Side-chain replacements in an antibody Fv against a Halobacteroidaceae hydrogenase maturation protease

Target protease: MSYRLAVIGLGDIRKQDKGVAIYLIEKLKVMFSEKLDISFINGGADGEDLFETLQSIQAEKVVILDTMRELIQPGELDYLIIKPTESKSLKELLMVTIGIFSDSWGKKLSTALSDKFYDILNKISNIIKDLLN

Starting Fv: VH: QITLKESGPTLVKPTQTLTLTCTFSGFLPGIPVLNGSWIRQPPGKALEWLASILHNDRKSNNPSLKSRLTVTKDTSKNQVVLTMTNMDPVDTATYYCARLFLGGVFRGLLTIWGQGTLVTVSS VL: DIQMTQSPSSLSTSVGDRVTITCRASQDISKYLAWYQQKPGKAPKLLIYAASNLFSGVASRFSGSGSGTDFTFTISSLQPEDVATYFCQQGYSPSLTFGQGTKLEIK

Modelled complex:
């Protein structure tokens, strides 16, 4: 099956805020449940070879949700757009890196990031809507 | 696709201040993130990172060059600007700007580079 | 400041040979090491990120491995177009640092 868009969340729900991309994927899957041309993928905690995974995916566009502590202000997003030169199955890649407060052991978001969760969700939802137009 | 281009003087006299501008173009509509780094390379020698500036104005400078460096940005022009004071002939190098990508899986990567500009410091 | 020590400084070998370049960090940088190729007169080009992952459009003969402080870059079968200088770079710290480079030539 070929998708217009695939959304891949990278993270570890055992490490507090490092799970935020996974929680986002779960909410986005519900929000876009009537859109059959979007795939939402849990990319897992330890991650496989990302570029190998991207070579096998059947999608025109890909969004990757990642996290980073320290260099990006928590709750803010950084973006990278990659136009593949060698892959014929992938036209466009957007990488979204979410700044986080904590990656300590724990199965819940920090209070601080939890307070920003729906703002982040809305920003990513709008990005998805724009990419589908 | 994003592209970067360096502009500024190619000849500077000792003690003068160098100002280089990096212009970003080719952003996707609505996502113009300016994360930039400056790197120099003396002829035939290794790459040396100089400074970085992030979209949120967080800055870092190479500590070996101390306070000689100032990095700023102008988001209205999609530009990152390097200022380097008290130039000396040993500062003769090709100066590159590069797109700095930050990610949890990748941390800091220089994914797209400008073509570079040779700056000669000489009387 | 994280020092990156690259070895060898230069290497001359034959087409088809396996090439190995090493890079050592002065402290644990986990997997946050990149490899760049720079051909004469050109800007560097990203080949490998996070120690072992090929960047988009990079030939499969290039590979990388390592974690912590010791990293290896390999060309499985050297081609004429691989004549270049190769640099490692740590991105663990906001203060990015490069290895001094390995100049690769063909006999």

Binder residues carry H: (heavy) or L: (light), and target residues have no prefix. Numbering is sequential along each chain. All structures and outcomes here were computed, and none was measured.

The site centered on the target strand carrying Asp78, Tyr79, Leu80 and Ile82, together with Met95 and the stretch from Asp66 to Ile72. The binder reached it mainly through CDR-H3. Each mutant was built on and compared with the best design so far, called the template.

1. L:p.Phe55Arg was predicted to be unfavorable for binding. In the template, this CDR-L2 ring rested against Ile82, whereas the mutant could not be placed reliably on the target. A charged, flexible arginine was probably a poor partner for that nonpolar side chain.

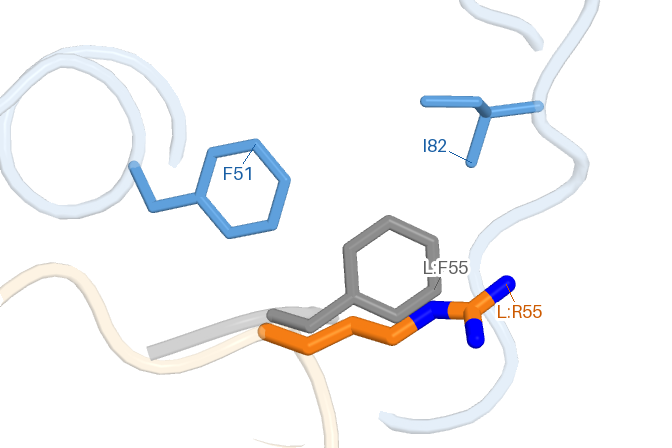
L:p.Phe55Arg overlaid on the template pose near Phe51 and Ile82, with the old side chain gray, the new one orange and target residues blue. In every panel, a dashed line is a polar contact in that particular model; only those that persist from model to model count as bonds in the text.

2. Modeling suggested that, upon H:p.Arg107Ser + L:p.Tyr49Arg, the binder lost affinity. H:Arg107 in CDR-H3 had lain against Met68, while framework residue L:Tyr49 had no consistent contact. No dependable binding mode emerged. Serine may have been too short to cover Met68, but the new light-chain charge could also have been responsible.

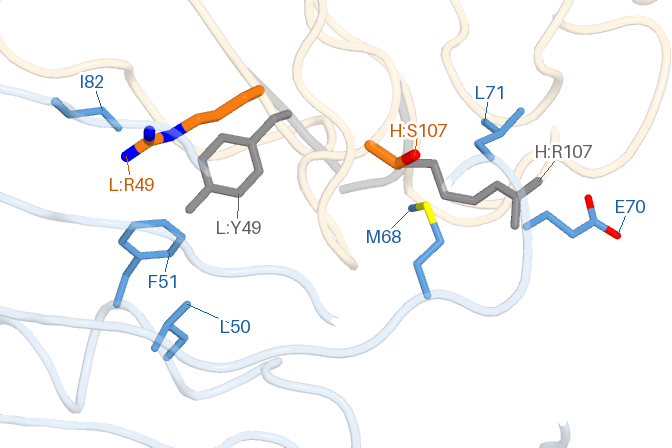
H:p.Arg107Ser + L:p.Tyr49Arg, shown with Leu50, Phe51, Met68 and Ile82.

3. With H:p.Phe101Val, the binder was expected to bind the target worse. This CDR-H3 phenylalanine had spanned Tyr79, Leu80 and Met95, all on target strands. The mutant's placement was uncertain, but valine, although hydrophobic, presumably lacked the reach and broad face needed to cover that patch.

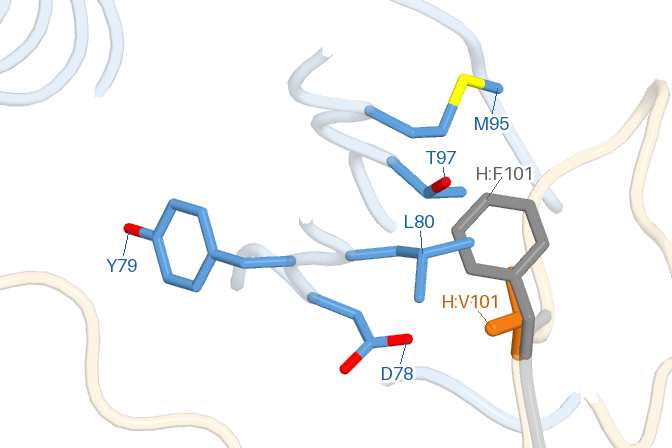
H:p.Phe101Val beside Tyr79, Leu80 and Met95.

4. The H:p.Phe106Arg mutant was predicted to bind less tightly than the template. The original CDR-H3 ring had nestled against helical Leu50 and strand residue Met95, and the arginine version gave no convincing complex. Burying a charge between nonpolar side chains is costly, which likely explained the loss.

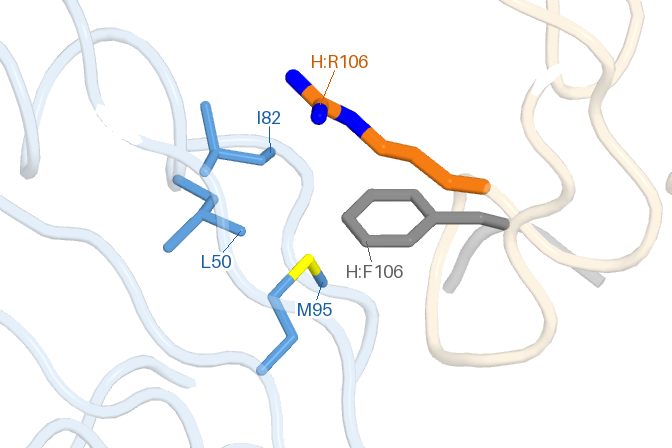
H:p.Phe106Arg with Leu50, Ile82 and Met95.

5. Following H:p.Phe101Tyr + H:p.Arg107His, the modeled complex was less stable. Both CDR-H3 residues had made contacts, H:Phe101 with Tyr79, Leu80 and Met95, and H:Arg107 with Met68. The new arrangement remained unresolved. Tyrosine may have buried an unpaired hydroxyl, or histidine may have fitted Met68 poorly, but neither replacement was tested alone.

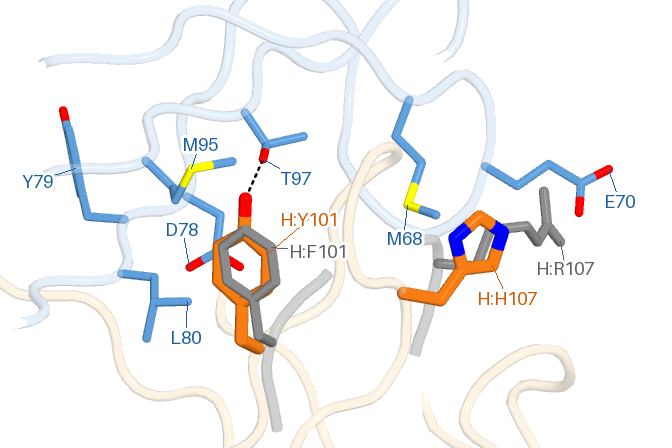
H:p.Phe101Tyr + H:p.Arg107His among Met68, Tyr79, Leu80 and Met95.

6. Once the binder acquired H:p.Val105Ile, the complex was expected to be less stable. In CDR-H3, H:Val105 had touched Leu10 while its backbone hydrogen-bonded to Asp66. The mutant had no well-defined orientation. Perhaps this spot was so snug that a single extra methylene disturbed the backbone bond.

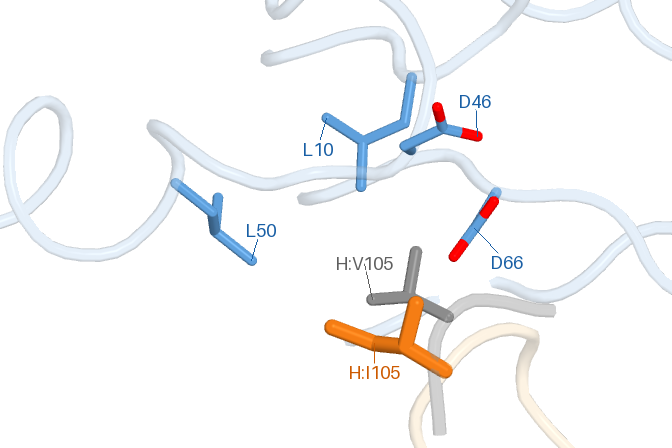
H:p.Val105Ile near Leu10, Asp46, Leu50 and Asp66.

7. The computed effect of H:p.Thr111Phe on binding was unfavorable. This threonine, late in CDR-H3, had sat against Leu80, and no trustworthy fit was found for the mutant. Phenylalanine ordinarily suits a leucine neighbor, so its bulk was the likelier problem.

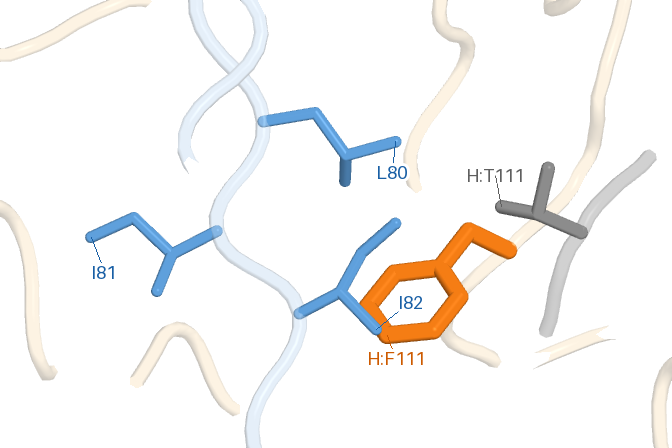
H:p.Thr111Phe alongside Leu80, Ile81 and Ile82.

8. Modeling indicated that L:p.Asn53Lys + L:p.Ser56Lys cost the binder affinity. In CDR-L2, L:Asn53 had lacked a steady partner and L:Ser56 had only grazed Thr85. The mutant could not be positioned with confidence, and those sparse contacts did not explain why. The starting design remained the template.

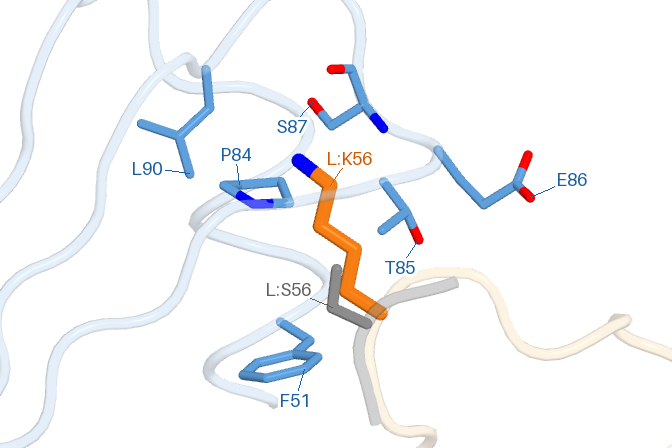
L:p.Ser56Lys overlaid on the template pose near Pro84, Thr85 and Glu86.

9. With H:p.His55Asn + H:p.Arg58Lys in place, the binder was predicted to bind better. In CDR-H2, H:His55 had made no lasting contact, but H:Asn55 hydrogen-bonded to Glu76. H:Arg58 had brushed Glu70 and Leu71, while H:Lys58 brushed only Glu70. An amide donating to a carboxylate was a plausible source of the gain, though neither replacement was isolated. Both were carried into the new template.

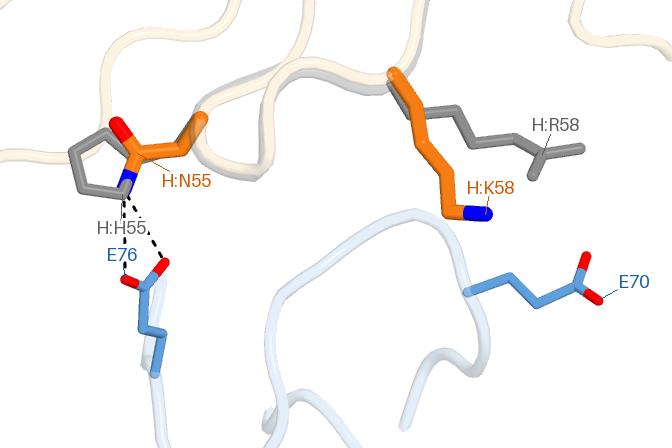
H:p.His55Asn + H:p.Arg58Lys near Glu70 and Glu76, with the earlier binder overlaid on the mutant pose.

10. The L:p.Lys31Met + L:p.Ser56Met mutant was computed to bind far less tightly than the template. L:Lys31 in CDR-L1 had skimmed Glu48 and Phe51, and in this template L:Ser56 hydrogen-bonded to the Lys83 backbone. The mutant's binding geometry was unreliable. Methionine offered neither a hydroxyl for that bond nor a positive charge near Glu48, and either absence could have mattered.

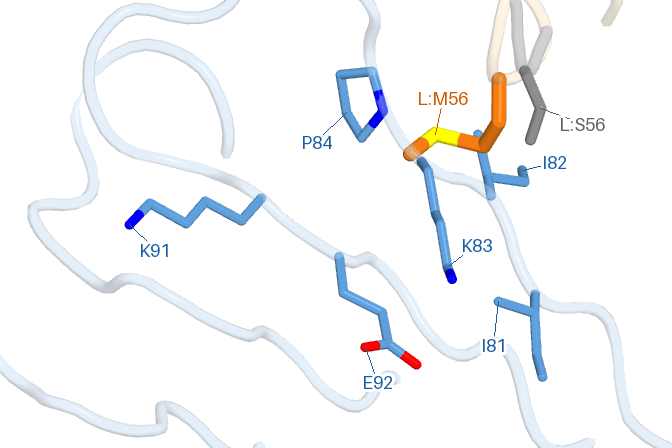
L:p.Ser56Met overlaid on the template pose near Ile82, Lys83 and Pro84.

11. After H:p.Lys58His, the predicted complex was about equally stable. The lysine's glancing contact with Glu70 gave way to histidine packing against Leu71, and H:Ile31 picked up Leu77. These contacts brought no clear benefit, suggesting a fairly tolerant position, and the template kept its lysine.

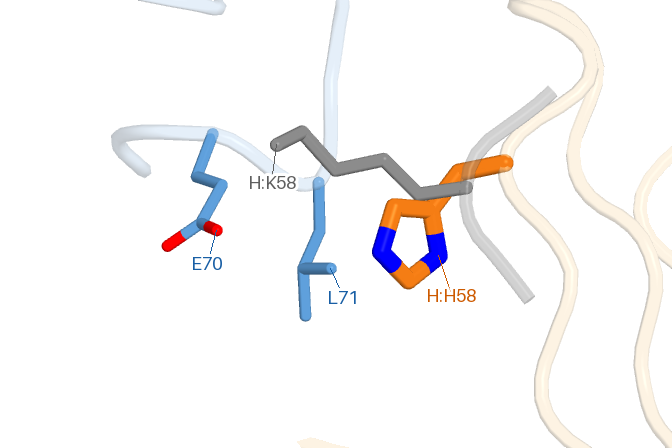
H:p.Lys58His beside Glu70 and Leu71.

12. With L:p.Pro94Met added, the complex was expected to be far more stable. The CDR-L3 proline had not engaged the target consistently, whereas methionine reached Leu71. Its long, flexible, nonpolar side chain probably helped bury this loop leucine, although removing proline could also have relaxed the binder's backbone. This mutant became the template.

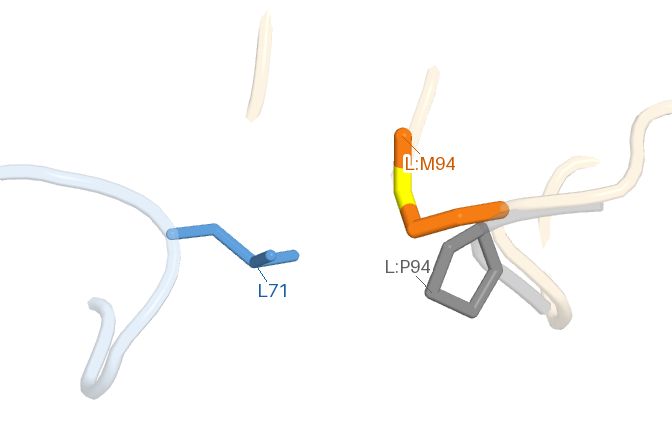
L:p.Pro94Met next to Leu71.

13. H:p.Asn55Asp + H:p.Arg99Ser was predicted to be strongly unfavorable for binding. H:Asn55 had leaned on and hydrogen-bonded to Glu76. H:Arg99 in CDR-H3 had formed a salt bridge with Asp78 and a hydrogen bond to the Tyr79 backbone. No credible complex was obtained. Aspartate likely repelled Glu76, and serine could not supply the salt bridge, but their shares of the loss were unknown.

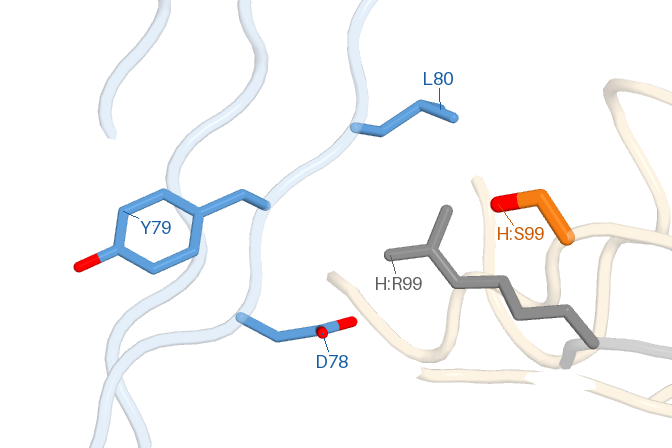
H:p.Arg99Ser with Asp78, Tyr79 and Leu80.

14. Modeling suggested that, upon H:p.Arg99Leu, the binder lost a great deal of affinity. This time the arginine that held Asp78 and the Tyr79 backbone was replaced alone, and the binding mode again became uncertain. Leucine offered bulk without charge or side-chain hydrogen-bond donors, which pointed to those polar interactions as an anchor.

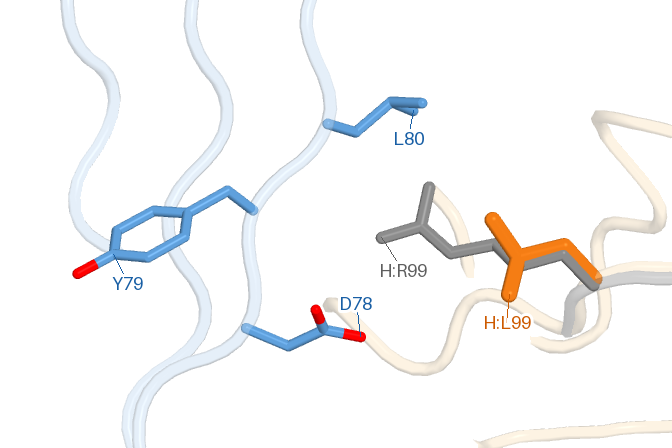
H:p.Arg99Leu overlaid on the template pose beside Asp78, Tyr79 and Leu80.

15. Given H:p.Phe106Ile, the binder was expected to bind the target better. In this template the phenylalanine contacted only Met95, while isoleucine met both Met95 and Phe51. Elsewhere, H:Asn35 gained a hydrogen bond to Asp78, H:Val105 reached Gly47, and H:Arg107 regained Met68. In exchange, H:Leu102 lost Ile72, and L:Gly57 lost a backbone hydrogen bond to Thr85. A smaller side chain that stayed nonpolar, unlike the earlier arginine, may have let CDR-H3 settle more closely. The replacement was kept.

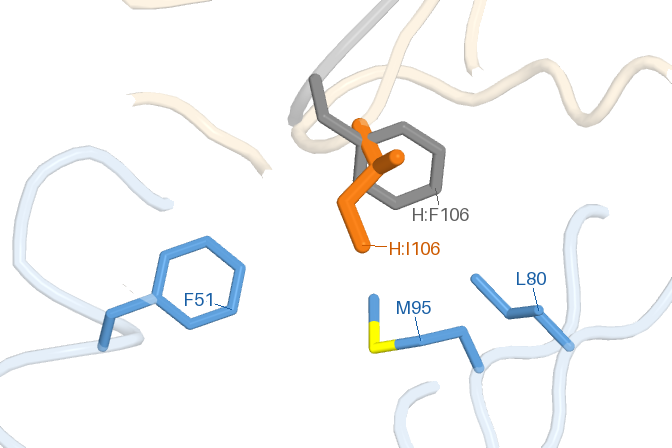
H:p.Phe106Ile among Phe51, Leu80 and Met95.

The best design overall carried H:p.His55Asn + H:p.Arg58Lys + H:p.Phe106Ile + L:p.Pro94Met. It had a confidently modeled interface and was predicted to bind far better than the starting Fv.

Final Fv: VH: QITLKESGPTLVKPTQTLTLTCTFSGFLPGIPVLNGSWIRQPPGKALEWLASILNNDKKSNNPSLKSRLTVTKDTSKNQVVLTMTNMDPVDTATYYCARLFLGGVIRGLLTIWGQGTLVTVSS VL: DIQMTQSPSSLSTSVGDRVTITCRASQDISKYLAWYQQKPGKAPKLLIYAASNLFSGVASRFSGSGSGTDFTFTISSLQPEDVATYFCQQGYSMSLTFGQGTKLEIK

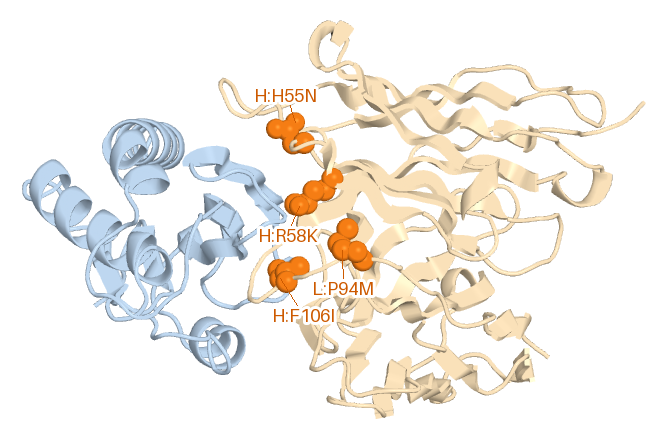
The whole final complex, with the target pale blue, the binder pale orange and side chains differing from the start as orange spheres.

For this target, the predictions favored a largely hydrophobic CDR-H3 with a charged anchor. That meant arginine at H:99 for Asp78 and the Tyr79 backbone, and phenylalanine at H:101 across Tyr79, Leu80 and Met95. Fit appeared to matter as much as hydrophobicity, with valine preferred at H:105 near Leu10 and Asp66, isoleucine at H:106 against Phe51 and Met95, and compact threonine at H:111 beside Leu80.

Around that core, the models favored nonpolar cover from L:Phe55 on Ile82 and L:Met94 on Leu71. Hydrogen-bonding side chains at H:55 and L:56, and H:Arg107 against Met68, also looked useful, though that evidence came only from paired replacements. The predictions argued against placing charges on the nonpolar patches, shrinking H:Phe101, enlarging H:Val105 or H:Thr111, and giving up the salt bridge to Asp78.